The target is a DUF3343 domain-containing protein from Eubacteriales Family XIII Incertae Sedis, and the sequence used may be just one domain of it.

Target sequence: MEYIVTFHTHFDALQYERFLKKEGIKGKLQPVPRALSSSCGTCVKFAAKEPAEENPKFVDHEFEKLFAVGDDGYVFLADGDADGL

Starting binder, a helical minibinder of 94 residues: SDEDEEAAWLEAWAERAYRDFKREVRRIAREAEDLEEAKRRIRDMKDDFIEIVREVFENNMKDKRARREYVRRFERKAEDFAERVIRRAERRFR

The target's site comprised a helix bearing H10, F11, L14, E17 and R18, a strand running from K28 to P31, and nearby C40 and T42. The binder met it with its first two helices. All structures and effects described here come from a prediction model, not from measurement, and may not reflect real binding.

## Variant 1: D48F, E55Y

In the binder's second helix, D48 lay against target F11 and L14 and formed a salt bridge with R18, while E55 touched target L29 near the like-charged E17. After these replacements, the binder was predicted to hold on far more loosely than the running best, still the starting design. F48 kept its neighbours but could not pair with R18's charge. Y55 hydrogen-bonded to the target's G27 backbone, while binder N59 lost the strand. Either loss could have mattered.

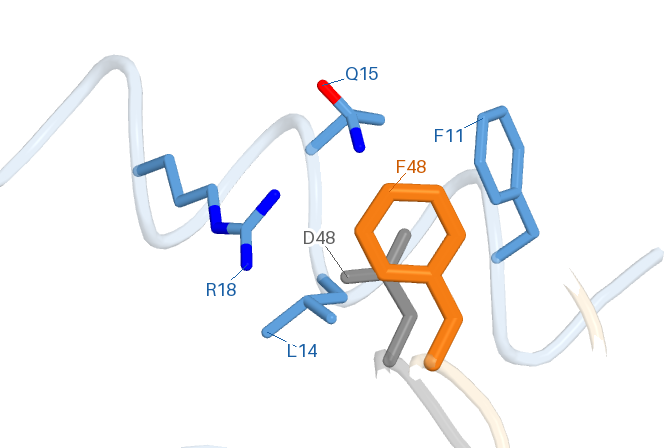
D48F beside target F11, L14 and R18, with the old side chain gray, the new one orange and target residues blue. Only one of the repeated predictions is pictured each time, with dashes for its possible hydrogen bonds; the text goes by what most predictions agree on, which may be fewer bonds.

## Variant 2: W13M, F21V

In the first helix, W13 rested on target P31 and hydrogen-bonded to T42, and F21 only grazed target H10. Under this variant, the modelled interaction was strongly disfavoured. The pose shifted, M13 moved to target H10, L14 and T42, V21 met F11, and the bridge from binder D48 to R18 broke. Tryptophan's broad ring and hydrogen-bond donor had probably helped position the binder.

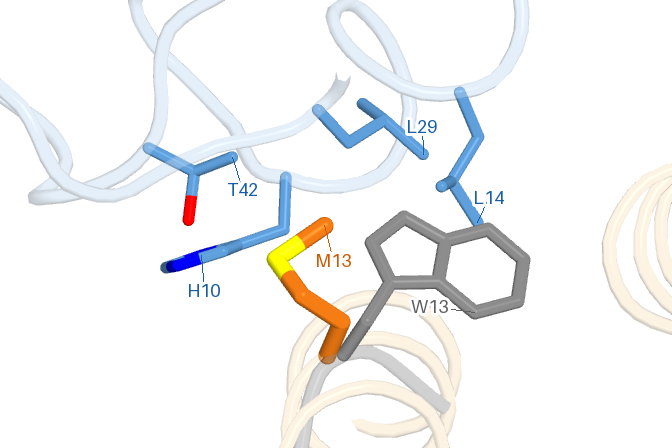
W13M with target H10, L14, L29 and T42, the old binder laid onto the new pose.

## Variant 3: A17V, I52K, N59D

Binder A17 touched target H10, I52 touched H10 and L29, and N59 lay against K28 while hydrogen-bonding to the L29 backbone. The prediction flagged this variant as probably far looser than the running best. V17 stayed on H10, but K52 gave up isoleucine's contacts for a salt bridge with target E17, and D59, lacking an amide donor, lost the backbone bond. The new bridge apparently could not compensate.

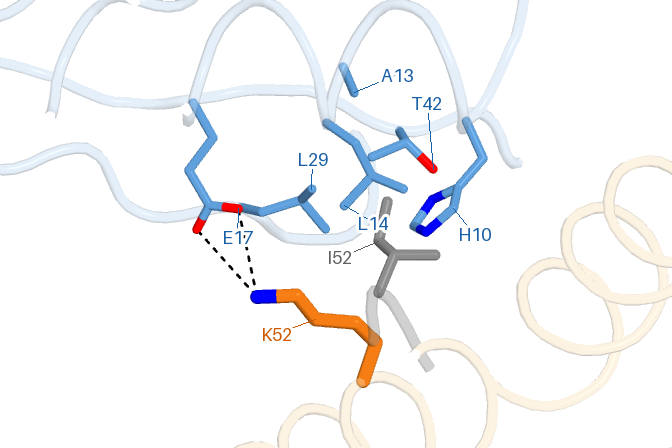
I52K among target H10, L14, E17 and L29.

## Variant 4: W13Q, M45E, I52L

Binder W13 engaged target P31 and T42, M45 covered F11, and I52 sat against H10 and L29. Versus the running best, this variant was expected to bind far worse. The model could not place it reliably, so there were no new contacts to interpret. Removing the tryptophan and putting a charge beside F11 were both plausible causes.

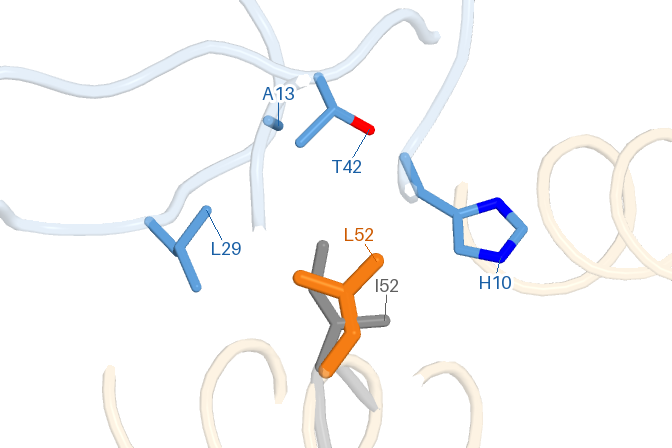
I52L near target H10, L29 and T42, the variant laid onto the earlier design's pose.

## Variant 5: K22R, M45L, D63E

Of these binder residues, only M45 steadily touched the target, at F11. Set against the running best, the variant's predicted binding was superior, and it became the new running best. L45 remained on F11, binder V56 gained target Q30, and R22 and E63 made no lasting contact. Leucine may have suited the aromatic ring better than flexible methionine, but the contacts did little to explain the gain.

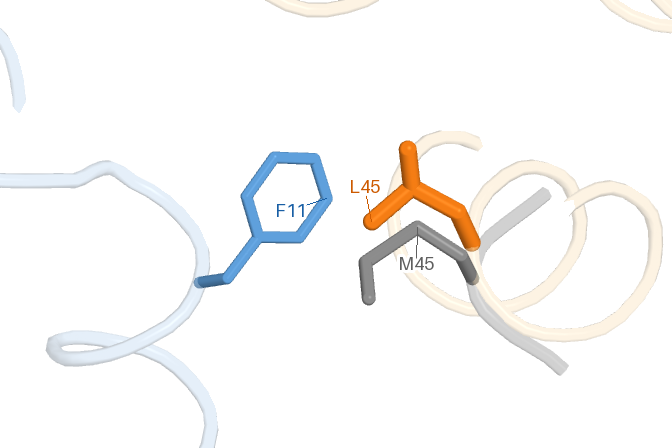
M45L beside target F11.

## Variant 6: E33R, E55K

Binder E33 sat in a loop with no steady target contact, while E55 touched target L29 and faced the acidic E17. With the running best as reference, computed affinity increased, and both replacements were carried forward. K55 kept L29, lay along E17 and formed a salt bridge with it. Turning repulsion into attraction was the likely reason, although R33, which made no contact, also changed the binder's net charge.

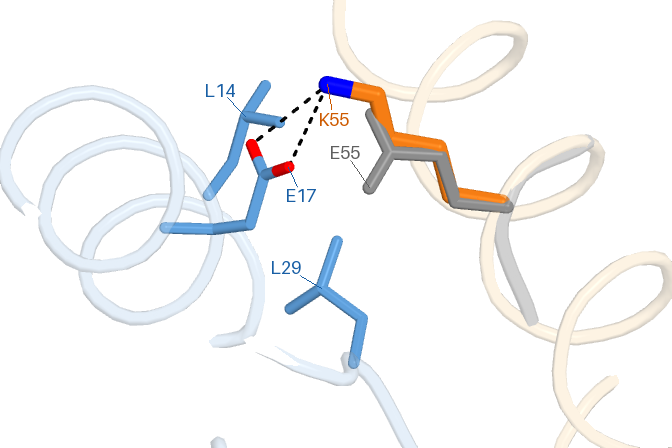
E55K with target L14, E17 and L29.

## Variant 7: L45A, I52T

Binder L45 rested on target F11, and I52 by now touched H10, F11 and L14. After these replacements, the binder was predicted to hold on more tightly, and this became the running best. A45 still reached F11, while T52 touched only H10. Binder E24 gained F11 and F49 gained H10, though D20 lost its hydrogen bond to H10. The smaller side chains may have let the helices settle better around these two target rings.

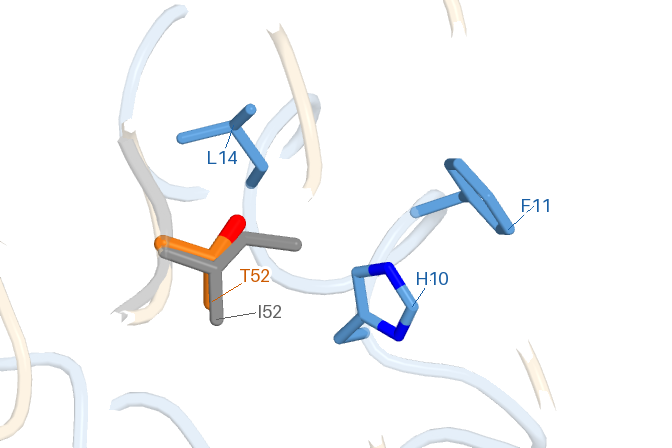
I52T beside target H10, F11 and L14.

## Variant 8: W9Y, T52N

Binder W9 lay on target P31, and T52 on H10. Under this variant, the predicted interaction was heavily disfavoured. Y9 kept P31 and added target R34 and a hydrogen bond to the V32 backbone, while N52 added L14. However, binder A17 lost H10, and E24 and A45 lost F11, suggesting that the new contacts came at the expense of the fit around those rings.

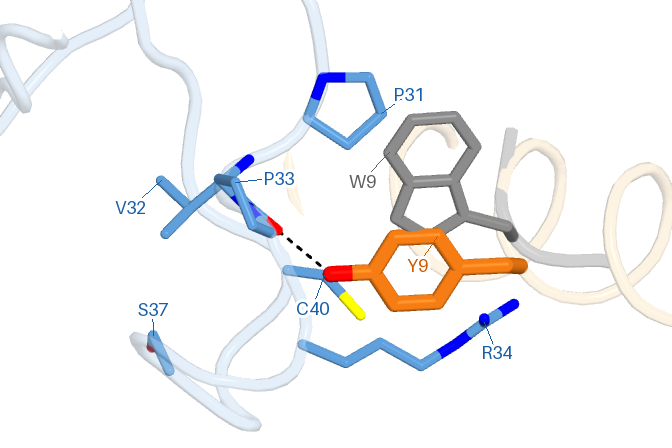
W9Y near target P31, V32 and R34.

## Variant 9: D48F, K55H

Binder D48 bridged to target R18 beside F11 and L14, and K55 bridged to E17 beside L29. The model flagged this pair as probably much looser than the running best, and found no dependable placement for it. Phenylalanine is uncharged and histidine mostly so, so both salt bridges were presumably forfeited.

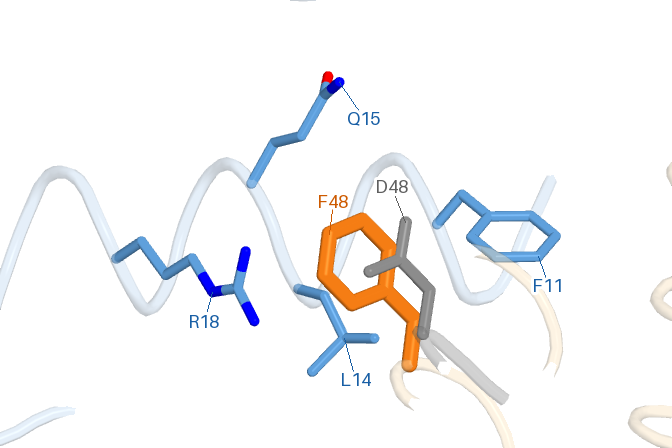
D48F with target F11, L14, Q15 and R18.

## Variant 10: L10M, D20Y, F49M

Binder L10 touched target P31, D20 brushed the stretch from H8 to F11, and F49 lay against H10. Versus the running best, this variant was predicted to bind far worse. Both methionines kept their partners and Y20 settled on target T9 and H10, but binder R16, A17 and E24 lost their contacts with C40, H10 and F11 respectively. The bulky tyrosine may have displaced that part of the first helix.

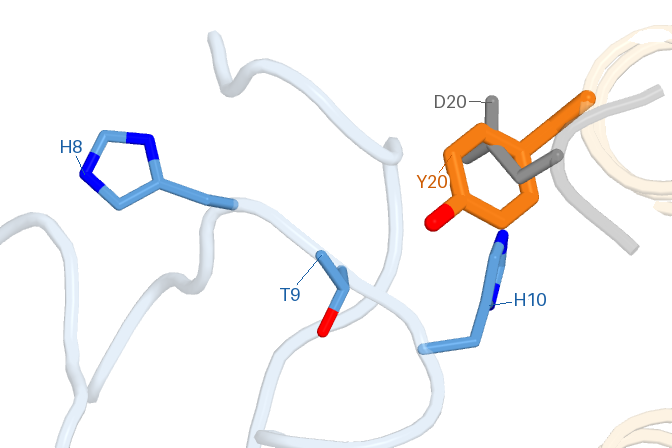
D20Y against target H8, T9 and H10.

## Variant 11: L10F, R16N, D48N

Binder L10 touched target P31, R16 touched C40, and D48 paired with R18 beside F11 and L14. Set against the running best, this variant's modelled binding was far inferior. F10 stayed on P31, and N16 added a hydrogen bond to the C40 backbone. N48 kept its neighbours but offered R18 only a neutral hydrogen bond. That suggested the charge itself mattered, although the other replacements could have contributed.

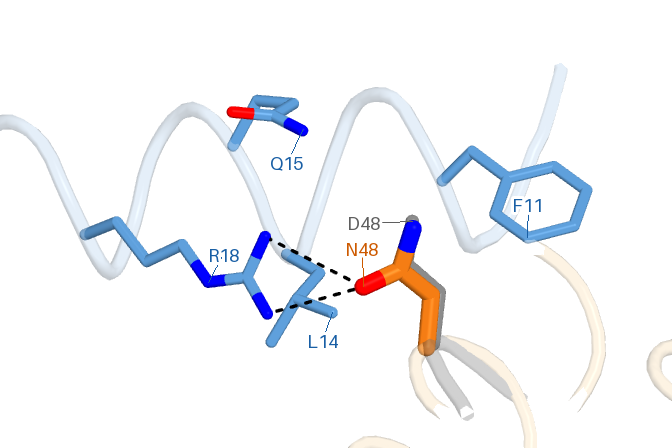
D48N beside target F11, L14 and R18.

## Variant 12: L10A, W13D

Binder L10 and W13 both covered target P31, with W13 also bonded to T42. Predicted affinity fell sharply relative to the running best, and no trustworthy pose emerged. Alanine and aspartate probably left too little nonpolar surface to cover the proline.

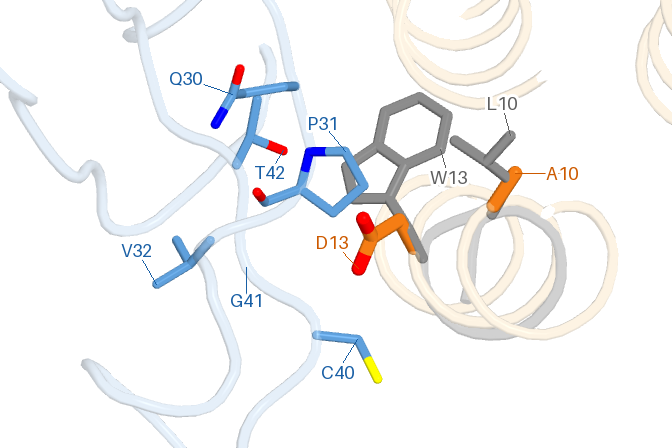
W13D and L10A near target P31, C40 and T42, the variant laid onto the earlier design's pose.

## Variant 13: E51D, T52L

Binder E51 lay along target L14 and bridged to R18, while T52 touched H10. After these replacements, the binder was expected to hold on more loosely than the running best. The shorter D51 kept the bridge but lost L14, and L52 added target L29. As in variant 8, binder A17, E24 and A45 lost contact, hinting that a larger residue at 52 disturbed the fit.

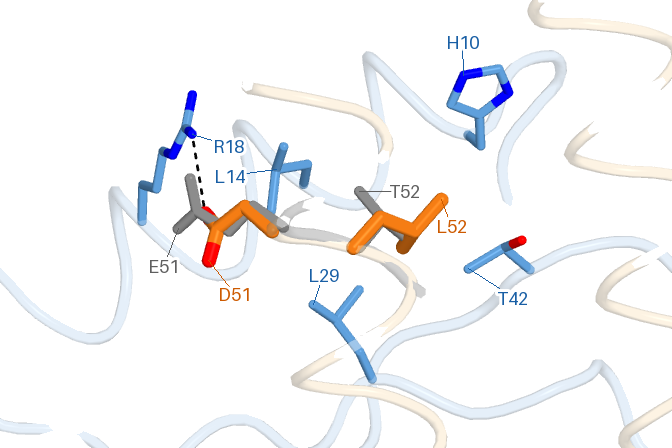
T52L and E51D with target H10, L14, R18 and L29.

## Variant 14: A17P, E24I

In the first helix, A17 touched target H10 and E24 touched F11. Under this variant, the computed interaction was disfavoured. P17 stayed on H10, but I24 made no steady contact and binder F49 lost H10. Binder W13 and R16 gained hydrogen bonds to the target backbone, yet these may not have offset the lost contacts or the strain of a mid-helix proline.

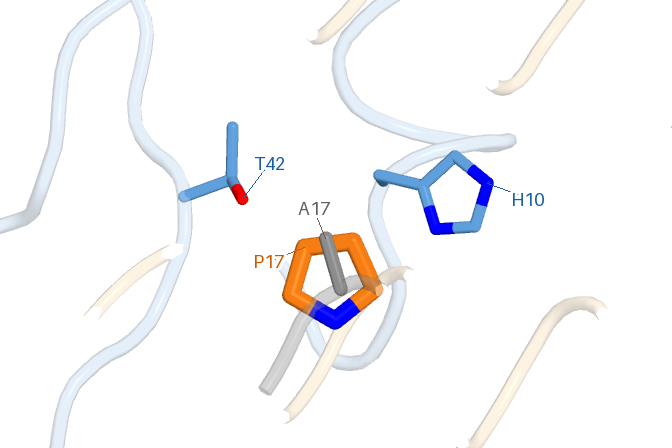
A17P near target H10 and T42.

## Variant 15: T52I, I86V

Binder T52 touched target H10, while I86, in the third helix, had no steady target contact. The prediction flagged this variant as probably looser than the running best. I52 reached both H10 and L29, and binder E51 ended up near the like-charged target E17. With V86 also making no contact, this was the clearest hint that threonine suited position 52 better, though an effect of V86 on the fold remained possible.

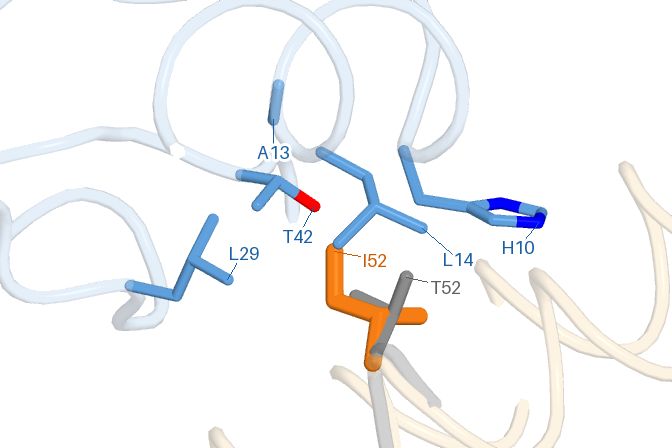
T52I among target H10, L14 and L29.

## Variant 16: F49M, E51Y

Binder F49 rested on target H10, and E51 touched L14 and bridged to R18. Versus the running best, this variant was predicted to bind far worse. M49 kept H10, while Y51 lay against L14 and hydrogen-bonded to target E17, which binder K55 no longer lay along. Losing the bridge to R18 and crowding the lysine were likely costs.

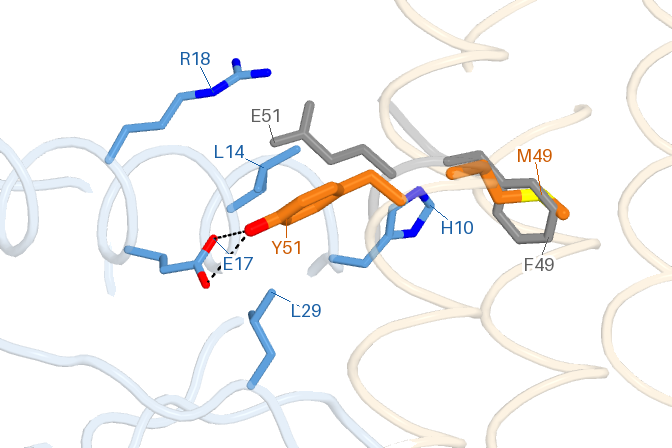
E51Y and F49M with target H10, L14, E17 and R18.

## What the target wants

The best design overall was variant 7, which differed from the start by K22R, E33R, M45A, I52T, E55K and D63E. It was predicted to bind far better than the start, with a confidently modelled interface.

Final sequence: SDEDEEAAWLEAWAERAYRDFRREVRRIAREARDLEEAKRRIRDAKDDFIETVRKVFENNMKEKRARREYVRRFERKAEDFAERVIRRAERRFR

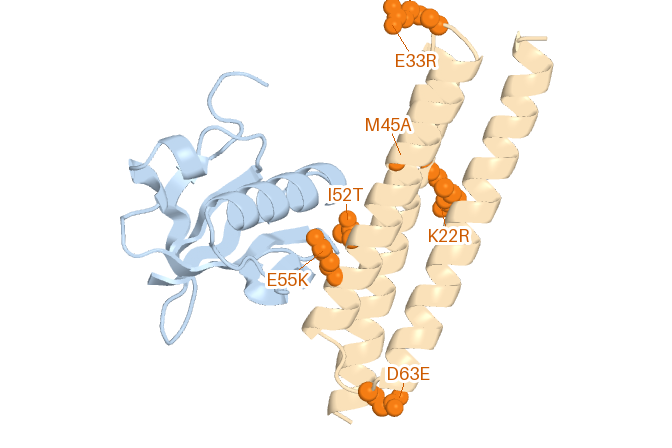
The final complex, with the target pale blue, the binder pale orange and the side chains that differ from the start as orange spheres.

Because replacements always came in groups, preferences at single positions remain inferences. The predictions favoured large nonpolar side chains over target P31, supplied by binder W9, L10 and W13, with W13 also bonding to T42. Along the target strand, they favoured binder V56 and an amide at 59 to bond with the L29 backbone.

On the target helix, they favoured matched charges: acids at binder 48 and 51 for R18, and lysine at 55 for E17. Around target H10 and F11, they favoured compact binder residues, A17, A45 and T52, alongside F49 and E24.

They argued against replacing binder W13, neutralizing 48 or 51, enlarging 20 or 52, and putting proline into the first helix. Extra contacts were no guarantee of a better prediction, especially when the fit around the target's H10 and F11 or a salt bridge to its R18 was lost.